# Mutations in a nanobody designed against a Methylobacterium PilZ domain

The target is a PilZ domain-containing protein from Methylobacterium.

Target sequence: MQEERRIEPRTDTLKTGRLLIPGKREMFFCLTHNLSARGAKIEVEDPMRVPDEFDLVATEGAAMLRCRVLWRIGTKIGVVFI

Starting nanobody (VHH), numbered sequentially along the chain: QVQLQESGGGLVQPGGSLRLSCAASGRTISGYVASWFRQAPGKEREFVAVAPGSGQDNFYADSVQGRFTVSRDDAKNTVYLQMNSLKPEDTAVYYCAIKDARLSTNEYQYWGQGTQVTVSS

Co-folded model of the target and the binder:
Amino acid sequence: MQEERRIEPRTDTLKTGRLLIPGKREMFFCLTHNLSARGAKIEVEDPMRVPDEFDLVATEGAAMLRCRVLWRIGTKIGVVFI
Amino acid sequence: QVQLQESGGGLVQPGGSLRLSCAASGRTISGYVASWFRQAPGKEREFVAVAPGSGQDNFYADSVQGRFTVSRDDAKNTVYLQMNSLKPEDTAVYYCAIKDARLSTNEYQYWGQGTQVTVSS
């Protein structure tokens, strides 16, 4: 069971995920918002370390999805699954 | 080549509303991420809103969340910004910008010339 978010009252959209950086074998924790079949909004501590394409495990136990960044604003990144 | 032209700016009293339009020509905006930015005198240009398209949710700067709504009509090749509950601090030149959604850069490729919004009593 996923924990509820702590920052803003969004009852079912904040989930812990992981980013895998292709070619570097680095992983980062992230928060996933607004997850859908086509994309997601992701929050990360250091968005400058996230490349323009990366792999995402959007929630614990989920399949890995290839992402392309659509936009970066502050700590938030919008992606589309490719 | 793509050309962007903003319109709909003007003088409005606090609490008022304006609707900005950004008409694109030369190429369809389908497949582009569209955003609005603004620049007040003596300040850096700042992000206002993004309409990514392709079924993705819009996103807003905290300062305008709940007051502004970005939308797009790809058939009309136009991006809109509905601005409600306007405040003096919203006074700025507003720019629309687009980038190819397949390009992952944060740099927007095409920019409009801007439209002035002045909120004053």

Every structure and binding outcome described here is a computational prediction, not a measurement.

## 1. T105S/N106L

For the binder in complex with the target, T105S/N106L is predicted to reduce affinity. In the starting design's CDR3, T105 grazes target D52, while N106 lies against target R72 and hydrogen-bonds to its backbone. The variant has no reliable placement on the target. Leucine cannot form that side-chain bond, which may contribute, but the two mutations are not separated.

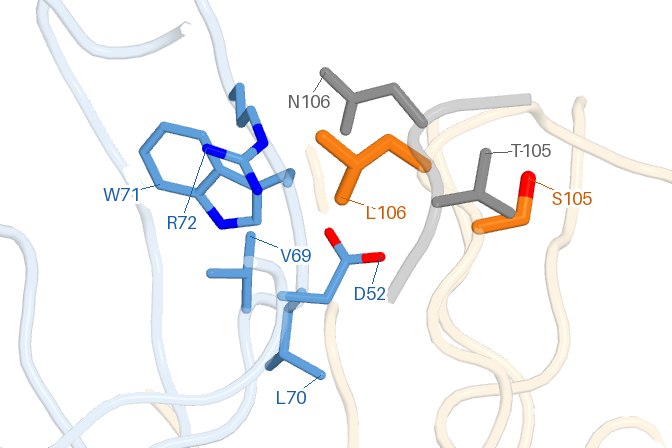
T105S/N106L near target D52, V69 and R72, with old side chains in gray, new ones in orange and target residues in blue. Here and below, any dashes link polar atoms that lie close in one sampled model; the discussion ignores those that don't recur across predictions.

## 2. Q56L/D100T/S104Y

Applied to the starting design, Q56L/D100T/S104Y is predicted to be detrimental to binding. Q56 in CDR2 hydrogen-bonds to the backbone of target R38 and touches L70. In CDR3, S104 rests against target D52, and D100 has no consistent partner. The variant removes a polar group, drops a charge and adds a large ring at once, so its uncertain docking cannot be traced to one mutation.

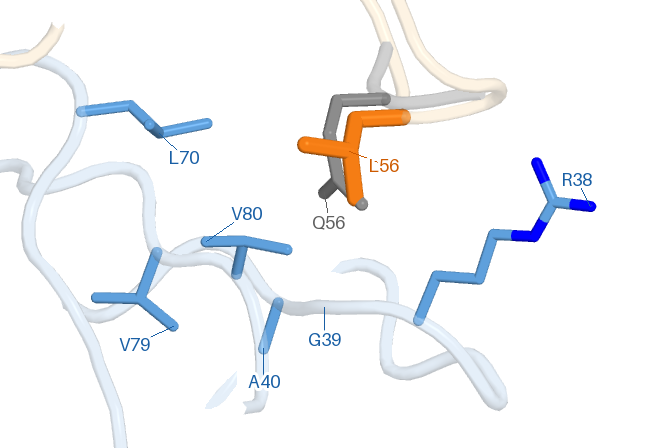
Q56L beside target R38, G39, L70 and V80.

## 3. F59L/L103Y

With F59L/L103Y in place, the binder plausibly binds worse, according to the prediction. F59 in CDR2 nestles among target K41, W71, I73 and K76, whereas L103 in CDR3 only brushes target V69. No dependable binding geometry emerges. Leucine may fill the space between aromatic and aliphatic side chains less well than phenylalanine, although L103Y could also be responsible.

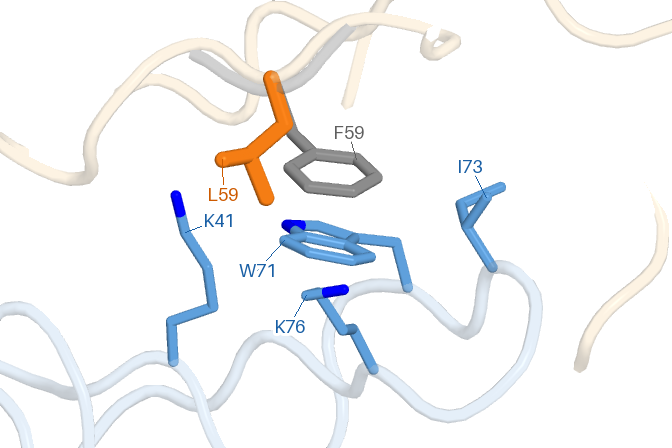
F59L, overlaid on the earlier pose, with target K41, W71, I73 and K76.

## 4. T105L/N106Y

The T105L/N106Y variant is modelled as affinity-reducing. Both small polar CDR3 residues become bulkier, and the asparagine amide that bonds to the backbone of target R72 is removed. The complex is too uncertain to assign new contacts. Crowding and the loss of that bond are both possible causes.

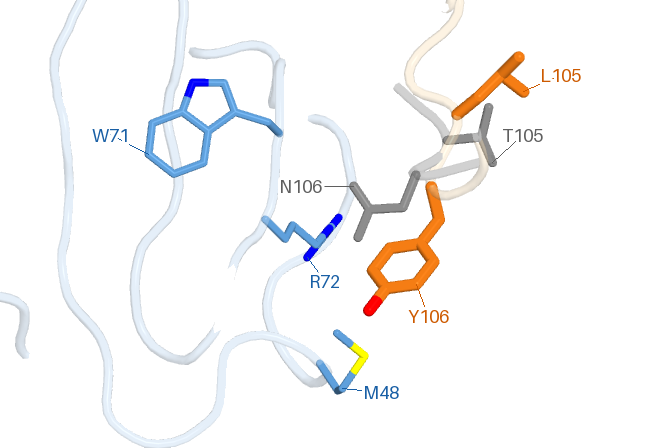
T105L/N106Y near target M48, W71 and R72.

## 5. V33N/V50A/S104R

V33N/V50A/S104R is predicted to be detrimental to binding the target. V33 in CDR1 and V50 in CDR2 make nonpolar contacts with target L70 and W71, respectively; the mutations make the first polar and shrink the second. Arginine at binder position 104 could in principle pair with target D52, but no well-defined complex supports this, and the individual effects are unresolved.

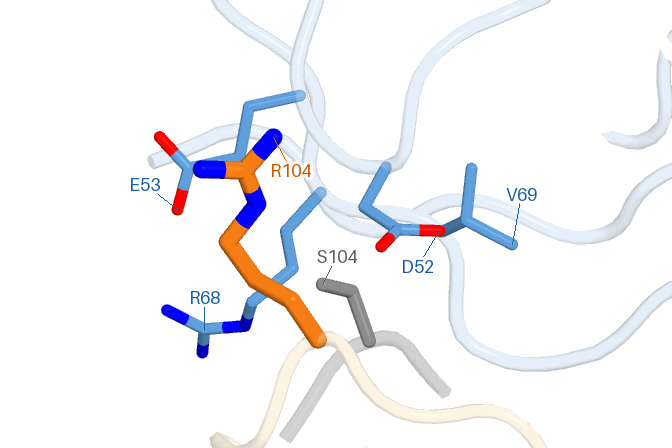
S104R, overlaid on the earlier pose, with target D52, E53 and R68.

## 6. P52F/F59L/K99F

With P52F/F59L/K99F in place, the binder is expected to bind worse. P52 and F59 in CDR2 both lean on target W71, and K99 in CDR3 donates a hydrogen bond to the backbone of target L70. Phenylalanine cannot replace that donor, and both contacts with W71 change shape. Any of these changes could explain why the variant finds no settled orientation.

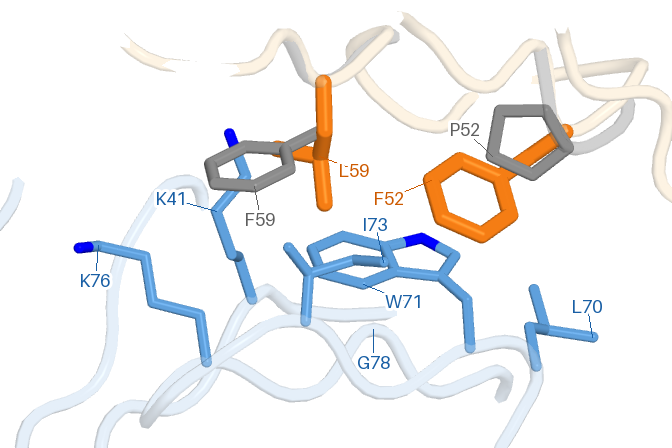
P52F/F59L, overlaid on the earlier pose, with target K41, L70, W71 and I73.

## 7. N106V

On its own, N106V is predicted to be an affinity-reducing change. Valine is close to asparagine in size but cannot hydrogen-bond through its side chain to the backbone of target R72, and the binder's placement becomes unreliable. Together with variants 1 and 4, this suggests that the starting design depends on the amide at position 106.

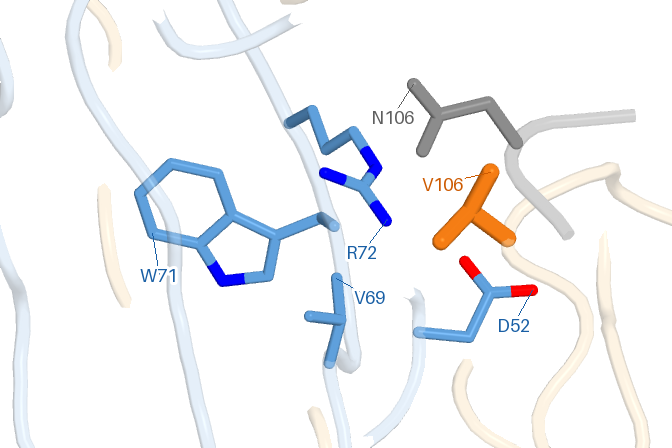
N106V beside target D52, V69, W71 and R72.

## 8. P52Q/R102Q

Applied to this binder, P52Q/R102Q is computed to be detrimental. The compact ring of P52 sits against target W71, while R102 in CDR3 has only a marginal contact with target R68. The variant does not dock convincingly. A flexible, polar glutamine may suit the tryptophan surface less well than proline, but R102Q is not tested separately.

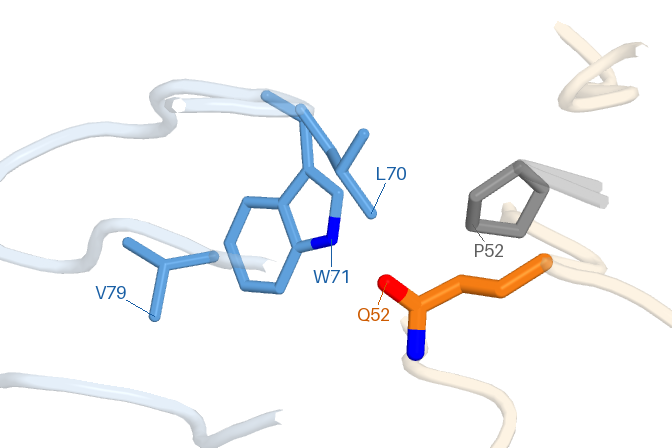
P52Q beside target L70, W71 and V79.

## 9. Q56G/A101P/R102Y

With Q56G/A101P/R102Y in place, the binder plausibly binds better in the prediction, and this variant becomes the running best. G56 gives up the hydrogen bond to target R38 and only skims L70. P101 keeps alanine's main-chain hydrogen bond to target R68 and adds contact with L70, while Y102 lies against R68 more fully than arginine did. The binder also shifts, bringing its P52 onto target L70 and loosening its S104 from target D52.

Proline may stiffen CDR3, and tyrosine replaces a like charge beside R68 with an aromatic face. Neither can be credited individually.

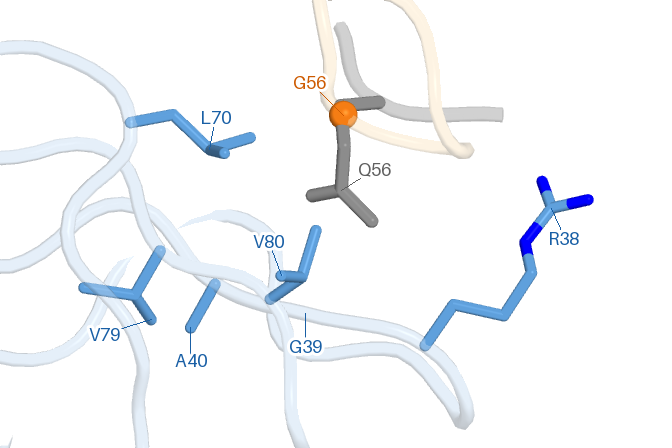
Q56G beside target R38, G39, L70 and V80.

## 10. D57L/Y102N/S104V

Relative to the new running best, D57L/Y102N/S104V is predicted to reduce affinity sharply. Y102N removes the ring lying against target R68. The other two mutations put hydrophobic side chains at lightly engaged positions: D57 in CDR2, near target N34 and W71, and S104, near target D52 and R68. No credible pose remains, and the contributions cannot be separated.

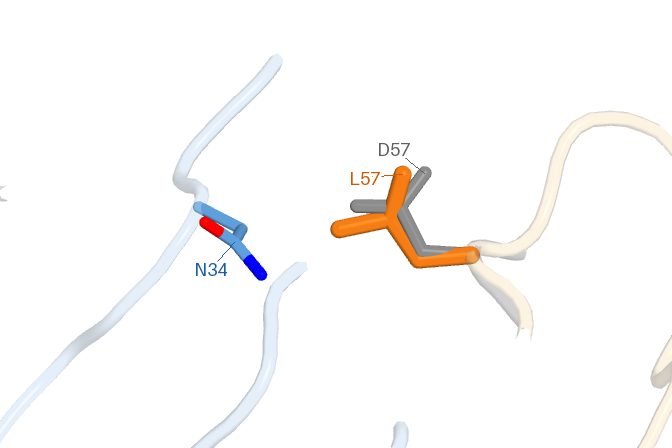
D57L, overlaid on the earlier pose, with target N34.

## 11. S104I

Applied alone, S104I is predicted to be strongly detrimental to binding. Serine makes only glancing contact with target D52 and R68, yet the isoleucine variant cannot be placed with confidence, so lost contacts hardly explain the result. A bulky, branched side chain may fit poorly beside these charged residues or may distort CDR3.

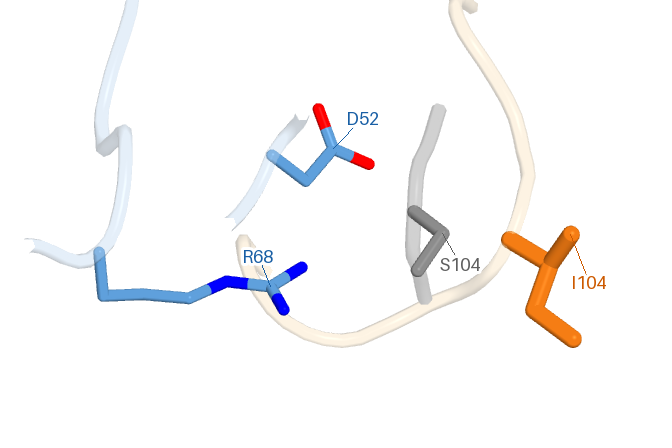
S104I, overlaid on the earlier pose, with target D52 and R68.

## 12. G56F

With G56F in place, the binder is expected to bind far worse. G56 has little contact to lose, being only just within reach of target L70, but the phenylalanine variant lacks a reliable binding mode. Since the starting design accommodates glutamine here, the difficulty may be the size and rigidity of the ring.

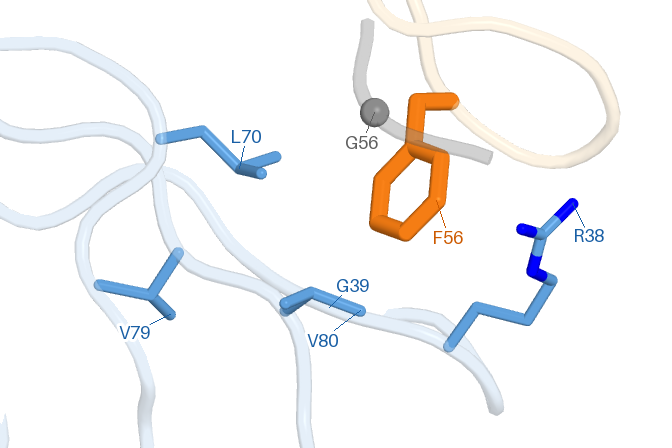
G56F beside target R38, G39, L70 and V80.

## 13. G53Q/S104R

The G53Q/S104R variant is modelled as strongly affinity-reducing. G53 in CDR2 grazes target L70, and S104 lies at the edge of target D52 and R68. Both gain long side chains, and the docking becomes ambiguous. The result fits a preference for a small residue at binder position 104, although losing glycine's flexibility may also matter.

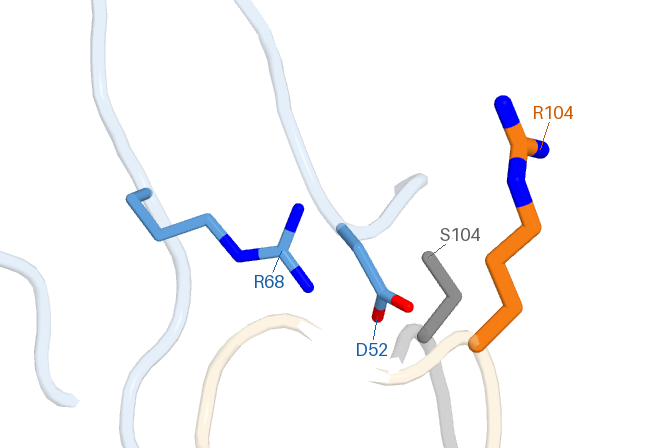
S104R, overlaid on the earlier pose, with target D52 and R68.

## 14. G56L

Applied to the running best, G56L is predicted to be beneficial for binding, and it is carried forward. Where glycine scarcely reaches target L70, leucine settles against target R38, G39 and V80, while binder P52 loses its contact with L70. Leucine probably covers this patch with nonpolar surface in a way that the larger, flat phenylalanine cannot.

Leucine also occupies this position in variant 2. That loss may therefore reflect the accompanying mutations or the earlier CDR3 sequence.

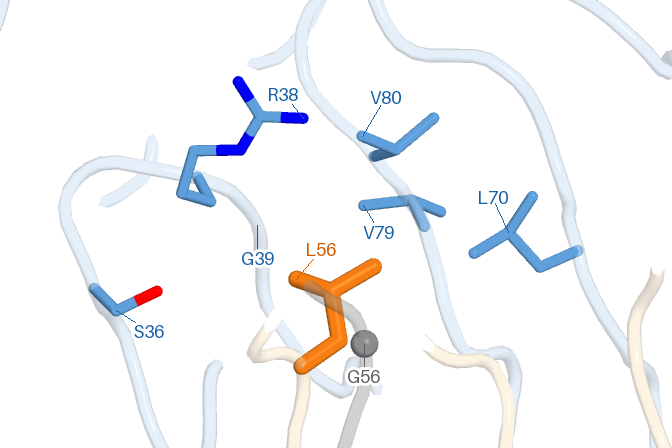
G56L beside target R38, G39, L70 and V80.

## 15. V33I/S54G/G55F

With V33I/S54G/G55F in place, the binder plausibly binds far worse, as modelled. V33I enlarges a side chain already resting on target L70. In CDR2, S54 lightly touches target R38, and G55 has no persistent contact. The variant yields no trustworthy complex. Crowding at L70 or an altered loop shape is possible, but the contacts do not identify a cause.

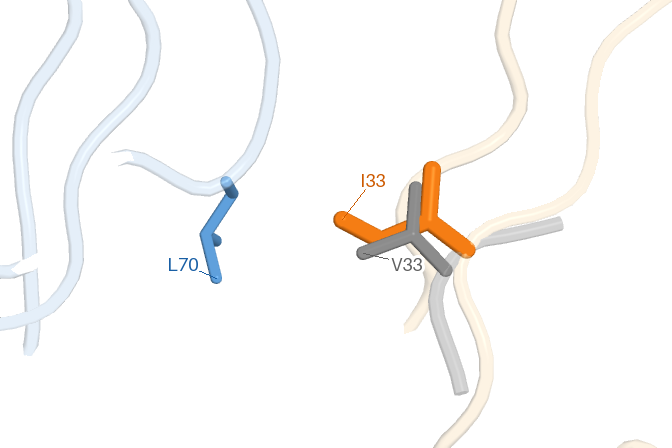
V33I beside target L70.

## 16. T105F/N106D

For this complex, T105F/N106D is predicted to cause a large loss of affinity. In the running best, T105 hydrogen-bonds to target D52 and R72 and contacts D52 and V69, while N106 now only brushes R72. F105 retains just a faint contact with D52, and D106 has no stable partner despite the positive charge of R72. Losing the threonine hydroxyl is a reasonable explanation, but a contribution from N106D cannot be excluded.

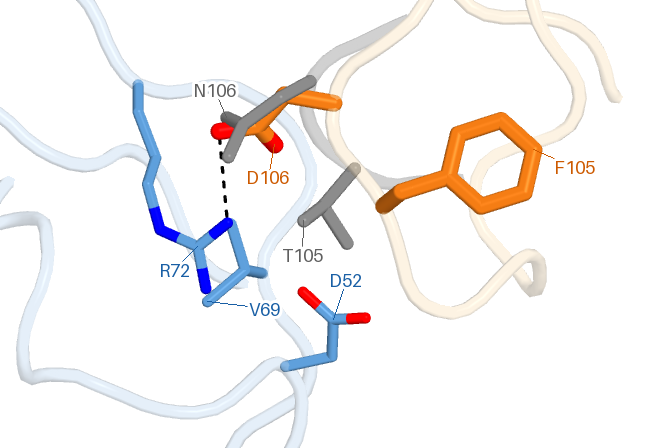
T105F/N106D with target D52, V69 and R72, the old binder overlaid on the new pose.

## 17. S54L/Y102W

Applied to this binder, S54L/Y102W is predicted to be beneficial, and the variant becomes the running best. Whereas S54 only grazes target R38, L54 hydrogen-bonds to it through the binder's main chain and contacts target V80. W102 keeps tyrosine's contact with target R68, adds a main-chain hydrogen bond to it and extends to I82. The backbone of binder L103 also bonds to R68, while T105 loses its hydrogen bond to target D52 and its packing against D52 and V69.

The added nonpolar coverage and backbone bonding appear to outweigh these losses, although neither mutation is isolated.

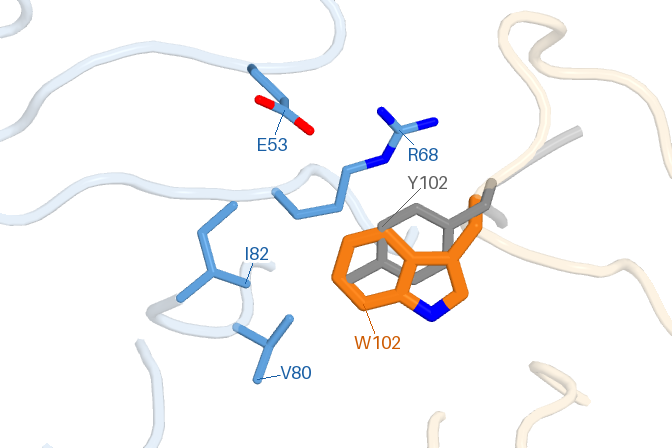
Y102W beside target E53, R68, V80 and I82.

## What the target favors in a binder

The best design overall is variant 17, which differs from the start by S54L/Q56L/A101P/R102W. It is predicted to bind far better than the starting design, with moderate confidence in the modelled interface.

Final sequence: QVQLQESGGGLVQPGGSLRLSCAASGRTISGYVASWFRQAPGKEREFVAVAPGLGLDNFYADSVQGRFTVSRDDAKNTVYLQMNSLKPEDTAVYYCAIKDPWLSTNEYQYWGQGTQVTVSS

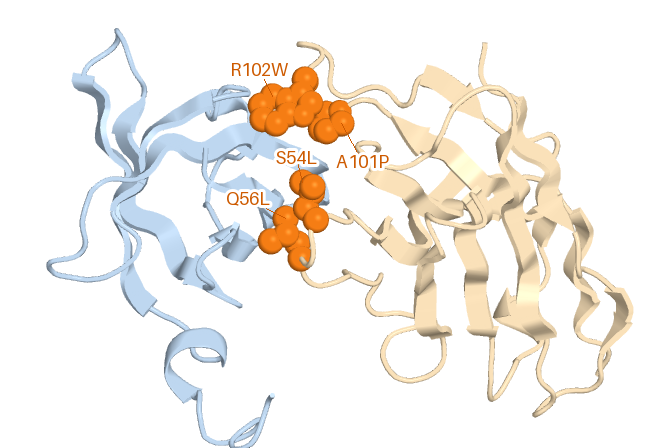
The final complex, with the target in pale blue, the binder in pale orange and side chains that differ from the start as orange spheres.

The predictions favor nonpolar coverage of the target strand residues L70, W71 and I73. Binder V33 and P101 meet L70, V50 and P52 meet W71, and framework F47 meets I73, while the ring of F59 sits among target K41, W71, I73 and K76. Variants that alter V33, V50, P52 or F59 all fare worse, though always with other mutations present.

The predicted gains lie beside this core. Leucine suits binder position 56, against target R38, G39 and V80, and is the only improvement shown in isolation. Leucine at 54, proline at 101 and an aromatic residue at 102 appear in favorable combinations, with tryptophan spanning target R68 and I82. Polar anchoring comes from the binder's main chain at 101–103 to target R68 and at 54 to R38, from K99 to the backbone of target L70, and from D57 to target N34.

The predictions also favor keeping a small serine at binder position 104 and asparagine at 106, next to target R72. Isoleucine at 104, valine at 106 and phenylalanine at 56 are each unfavorable alone, and no variant that replaces T105 improves. Added hydrophobic bulk appears useful where it fits near target V80 and I82, and is best avoided beside the charged D52 and R72.